# A nanobody against a Fructobacillus head-tail connector protein

The nanobody covers a surface of the Fructobacillus head-tail connector protein where helices and an adjoining loop present tyrosines, leucines and valines. All structures and binding effects described here are computed, not measured.

Target sequence: MLVSIDKLKLSLRIDSSADDTLLTGYSTAAESYIKNAIGYDYDDFYTEERVKPLFTTAVIALASSYYTFRTSLSLVQSYPVDVAVESIIGQLRGEYVLFEEAKNADKSK

Starting nanobody: QLQLVESGGGLVQAGGSMRLSCAASRNVEYMPMGWHRQAPGKQRELVAKILGDITDYADSVKGRFTISRDNTKNTVYLQMNSLKVEDTAVYYCAASDWLKRRTYWGQGTQVTVSS

Predicted complex (target, then binder):
């Protein structure tokens, strides 16, 4: 898990450890979701200096929504995710393709 | 496109047990998933949900129903124990893609609990 729950807790203004297990679970699910939307064959992509802040922002936004709406039991009424997450994913998809091409070119030489 | 296919429903006596399965056509590990049910003349209600390892249940089924998943089979299960006549409904599997803002539904499986 690349994103600390401390950053998630700060974003949600949570001061206690009572929900740390829930927050870890939602952050892990959000990381997996976003990597599945961008690419997961090269995990070091997400530690790149330009990528990491964008990835972290997207993960926190999605995980915050999962946490905030965890007691809303409907899976169908709303999808309360910041539209900036989609924009970040779109940008990082393009950068991931270039990163993957660079990795493959190095292997061919 | 995601397809969900429920199975395992049928007739069972009160106090009995039953396991429902929901097979997905592709990997759904990262999606919020759950079971809803609709009794005749009633509104559809969420019964259980799972996201990652985090589960939650409607109050009416807590302690009796367990949601679980097997990601190697792209399958979500609902184990139903201590069944009551009030649990009689069509049970629907759902998966929600919050980024694409779309929910996928199965066609449902009938569960009938007789006294």
């Amino acid at each position: 898990m690349l994103v600390s729950i401390d950053k998630l807790k700060l974003s949600l203004r949570i001061d206690s450890s009572a929900d740390d297990t829930l927050l870890t679970g939602y952050s892990t699910a959000a990381e997996s979701y976003i990597k599945n939307a961008i690419g997961y064959d090269y995990d070091d992509f997400y530690t790149e200096e330009r990528v990491k802040p964008l990835f972290t922002t997207a993960v926190i936004a999605l995980a915050s929504s999962y946490y905030t709406f965890r007691t809303s039991l409907s899976l169908v009424q709303s999808y309360p995710v910041d539209v900036a997450v989609e924009s970040i994913i779109g940008q990082l998809r393009g950068e991931y393709v270039l990163f993957e091409e660079a990795k493959n070119a190095d292997k061919s030489k | 496109q995601l397809q969900l296919v429920e199975s395992g429903g049928g007739l069972v006596q009160a106090g009995g047990s039953m396991r429902l399965s929901c097979a997905a056509s592709r990997n759904v590990e990262y999606m919020p998933m759950g079971w809803h049910r609709q009794a005749p003349g009633k509104q559809r209600e969420l019964v259980a949900k799972i996201l990652g390892d985090i589960t939650d249940y409607a109050d009416s089924v807590k302690g009796r129903f367990t949601i679980s998943r097997d990601n190697t089979k792209n399958t979500v299960y609902l184990q139903m124990n201590s069944l009551k006549v009030e649990d009689t409904a069509v049970y629907y599997c759902a998966a929600s893609d919050w980024l694409k803002r779309r929910t996928y539904w199965g066609q449902g499986t009938q569960v009938t609990v007789s006294s």

Numbering runs sequentially along each chain, not by an antibody scheme. Every replacement is in the nanobody, and each mutant is made from and compared with the working design, the best one so far.

## CDR1 and the edge of CDR3

Binder R102, in CDR3, only grazes target Y79. What does R102L do?

Prediction: Binding is expected to stay about the same, so R102 remains. Leucine finds no lasting contact, suggesting a peripheral position.

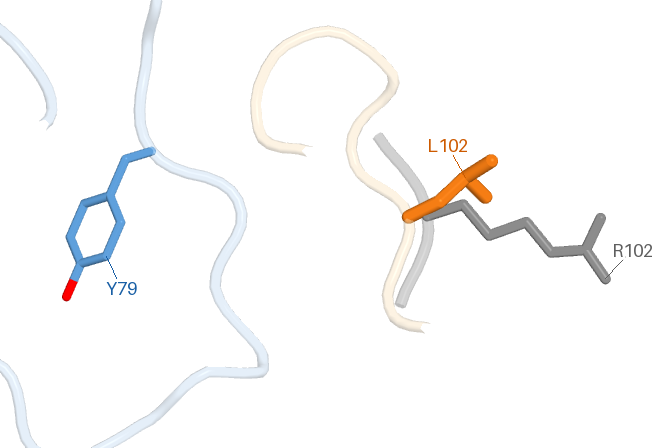
R102L beside target Y79, with the old side chain gray, the new one orange and target residues blue. Only one of the repeated predictions is pictured each time, with dashes for its possible hydrogen bonds; the description keeps to bonds found in a majority of the models.

Binder M31, in CDR1, has no stable contact with the target. How does M31L fare?

Prediction: It is predicted to improve binding and joins the working design. Leucine rests against target Y33, and binder A94, D97 and W98 gain packing with target L75, Y33 and F69, respectively. The less flexible side chain may help seat neighboring CDR3.

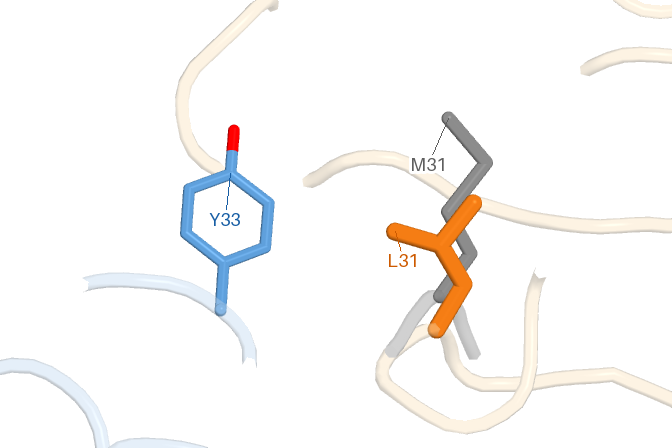
M31L beside target Y33.

Binder Y30 lies against target S32, Y33 and N36, hydrogen-bonding to N36. What follows from Y30V?

Prediction: The calculation has no clear preference, and Y30 stays. Valine keeps target S32 and Y33, so the N36 contact appears dispensable.

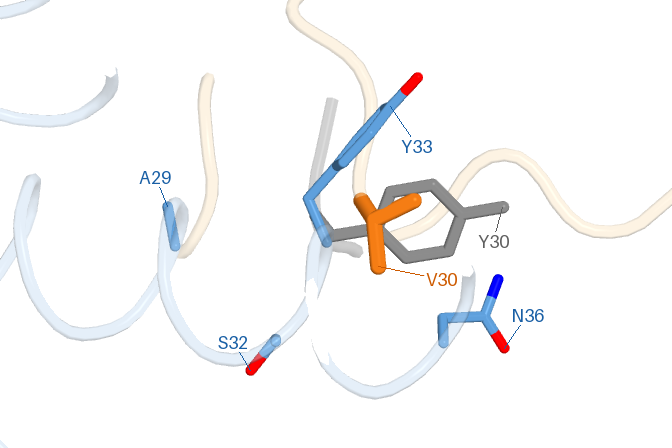
Y30V with target A29, S32, Y33 and N36.

Binder K100, in CDR3, brushes target Y33. What is the effect of K100W?

Prediction: It is expected to hurt and is dropped. Tryptophan only skims target Y33 and R93, while contacts elsewhere disappear, including binder T103's hydrogen bond to the target L75 backbone. Its bulk probably disturbs the loop.

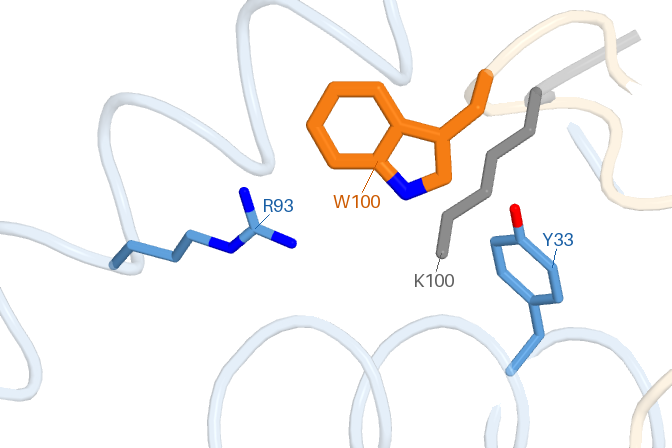
K100W with target Y33 and R93.

## CDR2 and its neighboring loops

Binder L31 touches target Y33, and binder I54 covers target L22, G25 and Y26. What happens with L31T plus I54P?

Prediction: The pair is strongly disfavored by the calculation and discarded. The nanobody shifts, threonine makes no lasting contact, and proline hardly reaches target Y26. Lost hydrophobic packing at either site could be responsible.

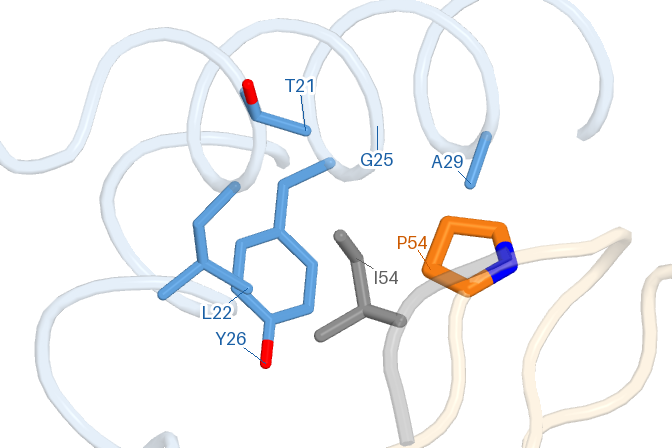
I54P with target L22, G25 and Y26.

Binder L51, in CDR2, nestles among target Y26, A29 and Y66. How does L51Q compare?

Prediction: It underperforms in silico, so L51 stays. Glutamine keeps both tyrosines but loses A29, and other contacts rearrange. A polar amide likely suits this largely nonpolar patch less well.

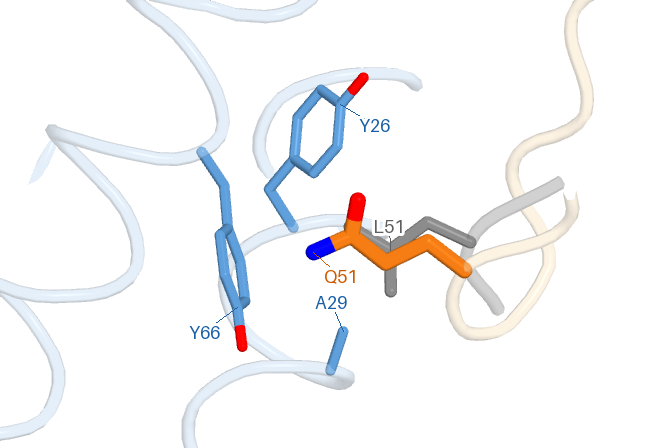
L51Q with target Y26, A29 and Y66.

Binder K49 hydrogen-bonds to the backbone of target R70 and S72, while binder L99 meets target Y33, V81 and V85. What do K49S and L99Y do together?

Prediction: They are predicted to impair binding and are not kept. Serine loses both bonds, probably for lack of reach, and tyrosine lies against target Y33, E86 and I89. Neither replacement can be blamed alone.

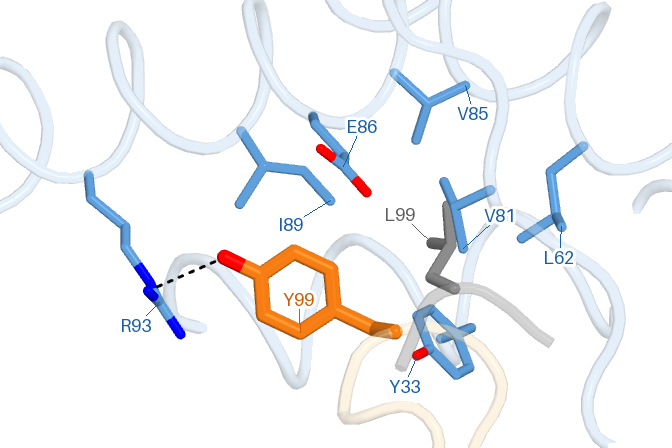
L99Y with target Y33, V81, V85, E86 and I89.

Binder P32 leans on target Y66, whereas binder D53 has no consistent partner. What comes of P32E with D53S?

Prediction: The mutant is favored by the calculation, and both replacements carry forward. Neither new residue contacts the target steadily, and some CDR3 packing is lost, so the contacts do not explain the gain.

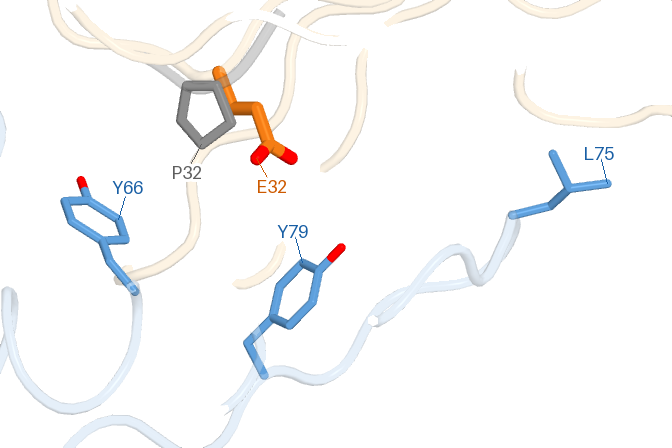
P32E with target Y66, L75 and Y79.

Binder L51 contacts target Y26, A29 and Y66, and binder L99 now touches target Y33, V81, V85 and E86. How do L51W and L99M fare?

Prediction: They are predicted to diminish binding sharply and are rejected. No reliable binding arrangement emerges, leaving the new contacts unknown. Tryptophan may overfill its site, although methionine could also contribute.

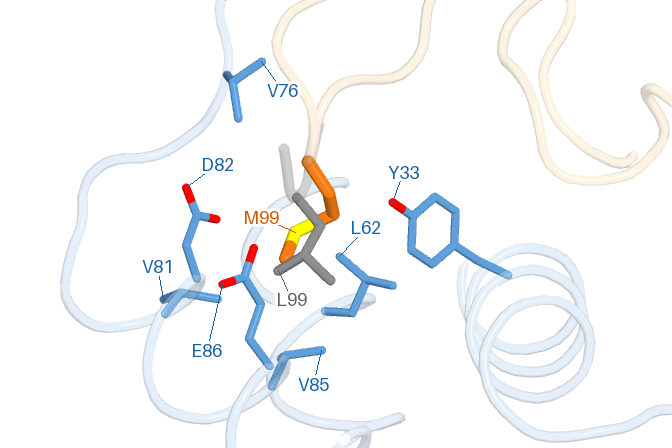
L99M with target Y33, V81, V85 and E86.

## Around target Y79

Binder R101 lightly skims the target loop from Q77 to V81. What does R101W change?

Prediction: It is disfavored by the calculation, and R101 remains. Tryptophan meets target S78 and hydrogen-bonds to the Y79 backbone, while binder K100 gains a salt bridge to target E86. These added contacts leave the outcome unexplained.

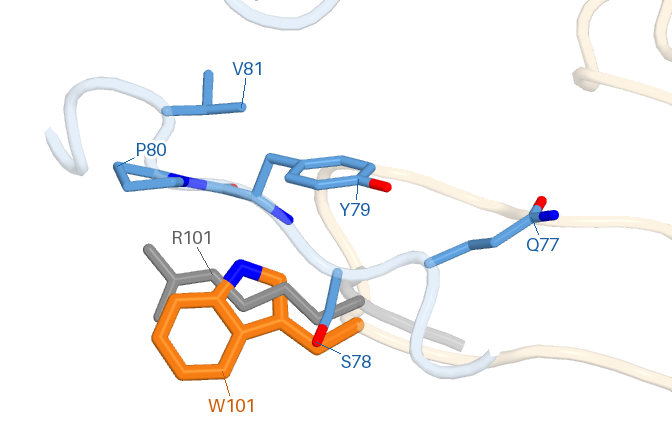
R101W with target Q77 through V81.

Binder Y30 rests on target Y33 and N36, and binder R101 still skims the loop around target Y79. What about Y30Q with R101H?

Prediction: The mutant performs about equally in silico and is not adopted. Glutamine hydrogen-bonds to target S32 and the Y33 backbone, while histidine lies against target Y79 and bonds to its backbone. Both sites may accept polar alternatives, or opposing effects may cancel.

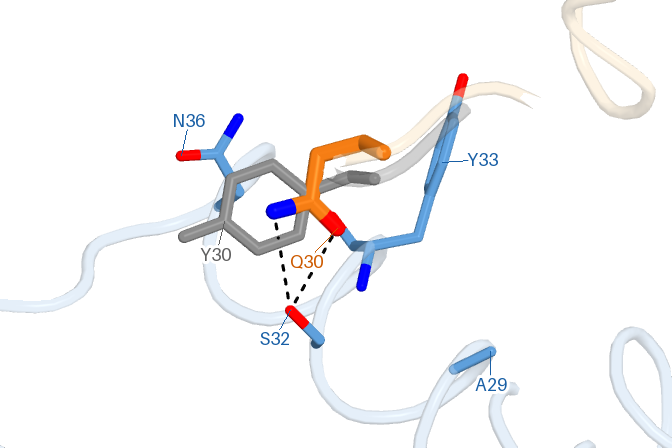
Y30Q with target A29, S32, Y33 and N36.

## The center of CDR3 and the CDR2 flank

Binder W98 sits among target S65, Y66, F69 and Y79. What is the result of W98F?

Prediction: It is expected to hurt, so W98 stays. Phenylalanine retains only Y66 and Y79, probably because a single ring spans less of this aromatic pocket.

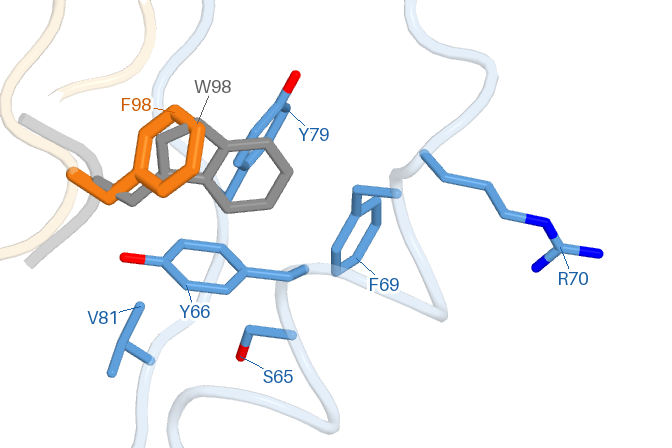
W98F with target S65, Y66, F69 and Y79.

Binder L99 presses against target Y33, V81, V85 and E86. How does L99V perform?

Prediction: It is predicted to boost binding and enters the working design. Valine trades target V81 for L62, while binder W98 now reaches target V81 and binder R101 hydrogen-bonds to that residue's backbone. The shorter side chain may let CDR3 settle more snugly.

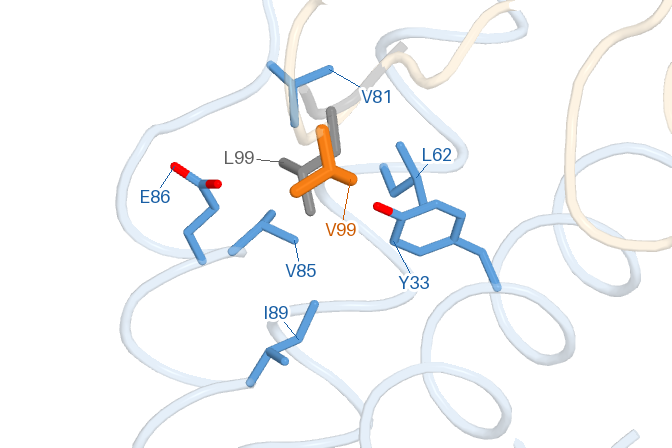
L99V with target Y33, L62, V81, V85 and E86.

Binder W98 now touches target S65, Y66, F69, Y79 and V81. What does W98L do?

Prediction: It underperforms in silico and is set aside. Leucine reaches only the two tyrosines, and hydrogen bonds to the backbone of target S72 and V81 disappear. Hydrophobicity without tryptophan's breadth seems insufficient.

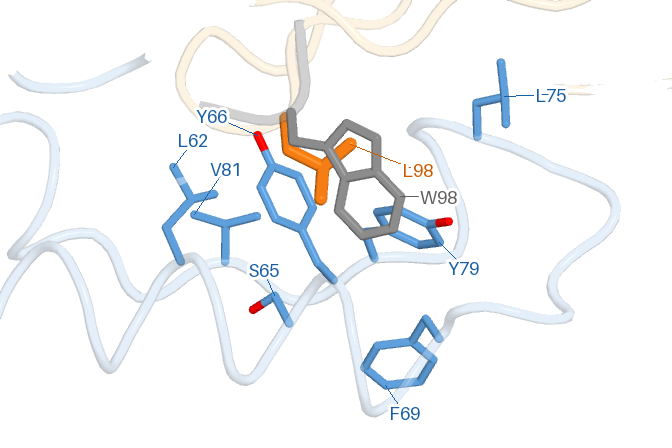
W98L with target S65, Y66, F69, Y79 and V81.

Binder I54 covers target L22, G25 and Y26, while binder D97 touches and hydrogen-bonds to target Y33. What follows from I54P plus D97G?

Prediction: They are predicted to impair binding greatly and are dropped. The nanobody cannot be placed with confidence. Proline restricts the backbone and glycine loosens it, so either might distort its loop as well as remove contacts.

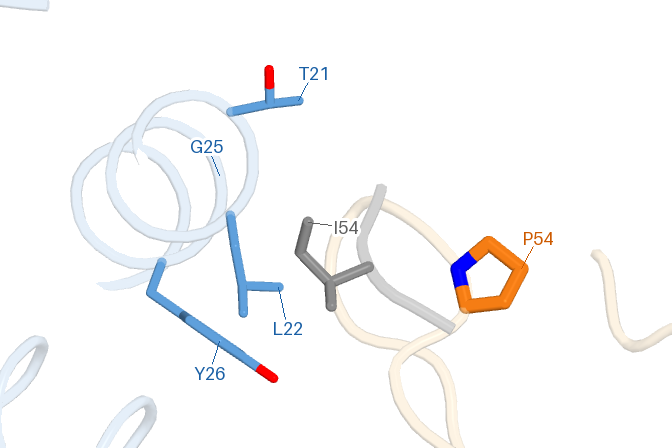
I54P, laid onto the earlier design's pose, with target T21, L22, G25 and Y26.

With V99 beside it, binder W98 spans target S65, Y66, F69, Y79 and V81. How does W98F fare in this setting?

Prediction: It is again disfavored by the calculation and not kept. Phenylalanine holds S65 and both tyrosines but misses F69 and V81, and binder R101 loses its bond to target V81. Ring size remains the likely reason.

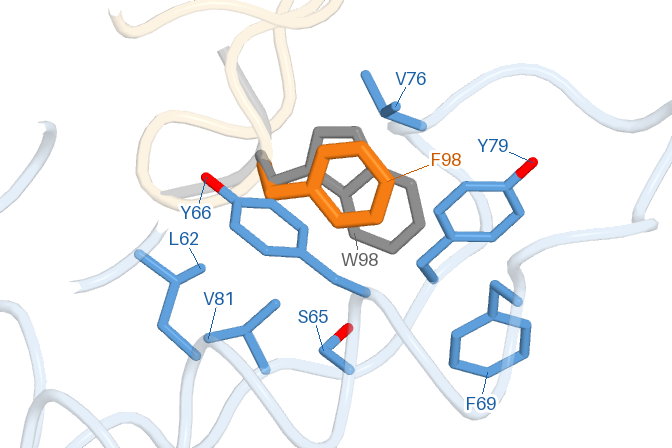
W98F with target S65, Y66, F69, Y79 and V81.

Binder D56 grazes target R70 and T71, and binder V99 meets target Y33, L62, V85 and E86. What happens with D56Q and V99L?

Prediction: The pair is expected to hurt, so the working design stands. Glutamine rests on target R70, but leucine loses target L62 and V85. This fits the earlier preference for valine, though D56Q's share is unknown.

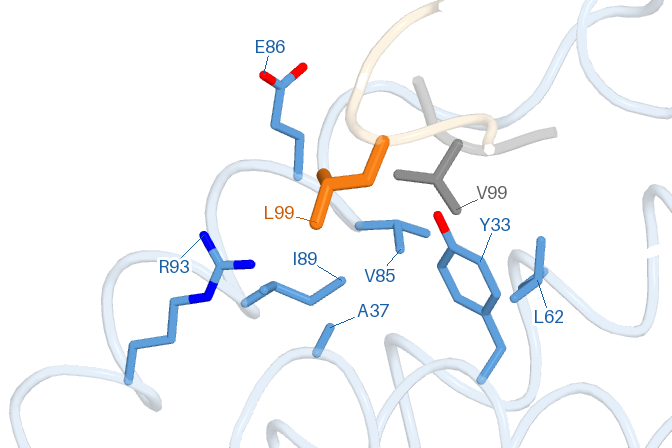
V99L with target Y33, L62, V85 and E86.

Binder W98 occupies the pocket of target S65, Y66, F69, Y79 and V81. What is the effect of W98Q?

Prediction: It is predicted to diminish binding and is rejected. Glutamine hydrogen-bonds to target S65 and touches Y66, Q77 and V81, but loses F69 and Y79. Binder R101 also loses its bonds to the target backbone. New polar contacts apparently cannot replace the aromatic packing.

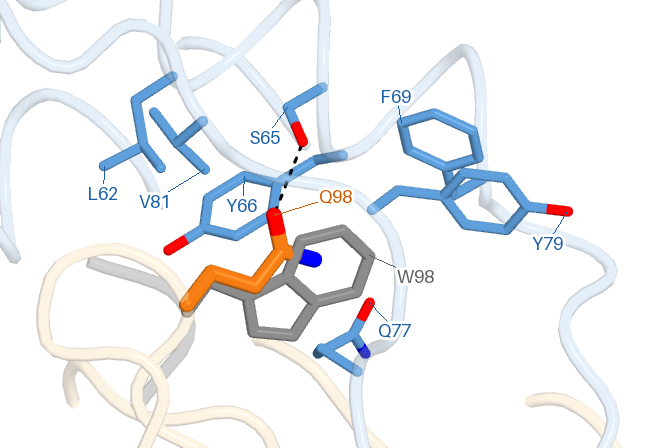
W98Q with target S65, Y66, F69, Q77, Y79 and V81.

## The whole interface

The best design carries M31L, P32E, D53S and L99V, and it far outperforms the starting nanobody in silico, with a confidently modelled interface.

Final sequence: QLQLVESGGGLVQAGGSMRLSCAASRNVEYLEMGWHRQAPGKQRELVAKILGSITDYADSVKGRFTISRDNTKNTVYLQMNSLKVEDTAVYYCAASDWVKRRTYWGQGTQVTVSS

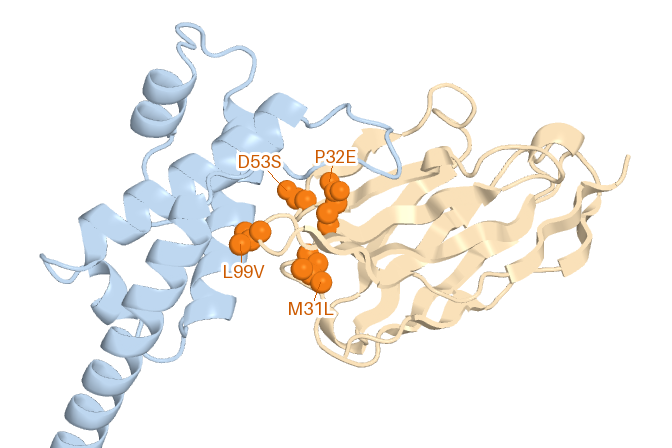
The final complex, with the target pale blue, the binder pale orange and side chains that differ from the start as orange spheres.

Against this target, the predictions favor a broad aromatic side chain at binder position 98, where tryptophan beats phenylalanine, leucine and glutamine in the pocket around target Y66, F69 and Y79. They also favor compact valine at binder 99, and leucines at binder 31 and 51 facing target Y33 and Y26, respectively. Binder E32 and S53 are supported only as a pair.

Binder I54's hydrophobic packing and the hydrogen bonds of binder K49 and D97 look worth preserving, although the evidence comes from double mutants. Binder positions 30 and 102 appear more tolerant. The calculations argue against tryptophan at binder 100 or 101, glutamine at 51 and, less directly, proline at 54. Overall, they favor well-fitted nonpolar side chains over simply adding bulk or hydrogen bonds.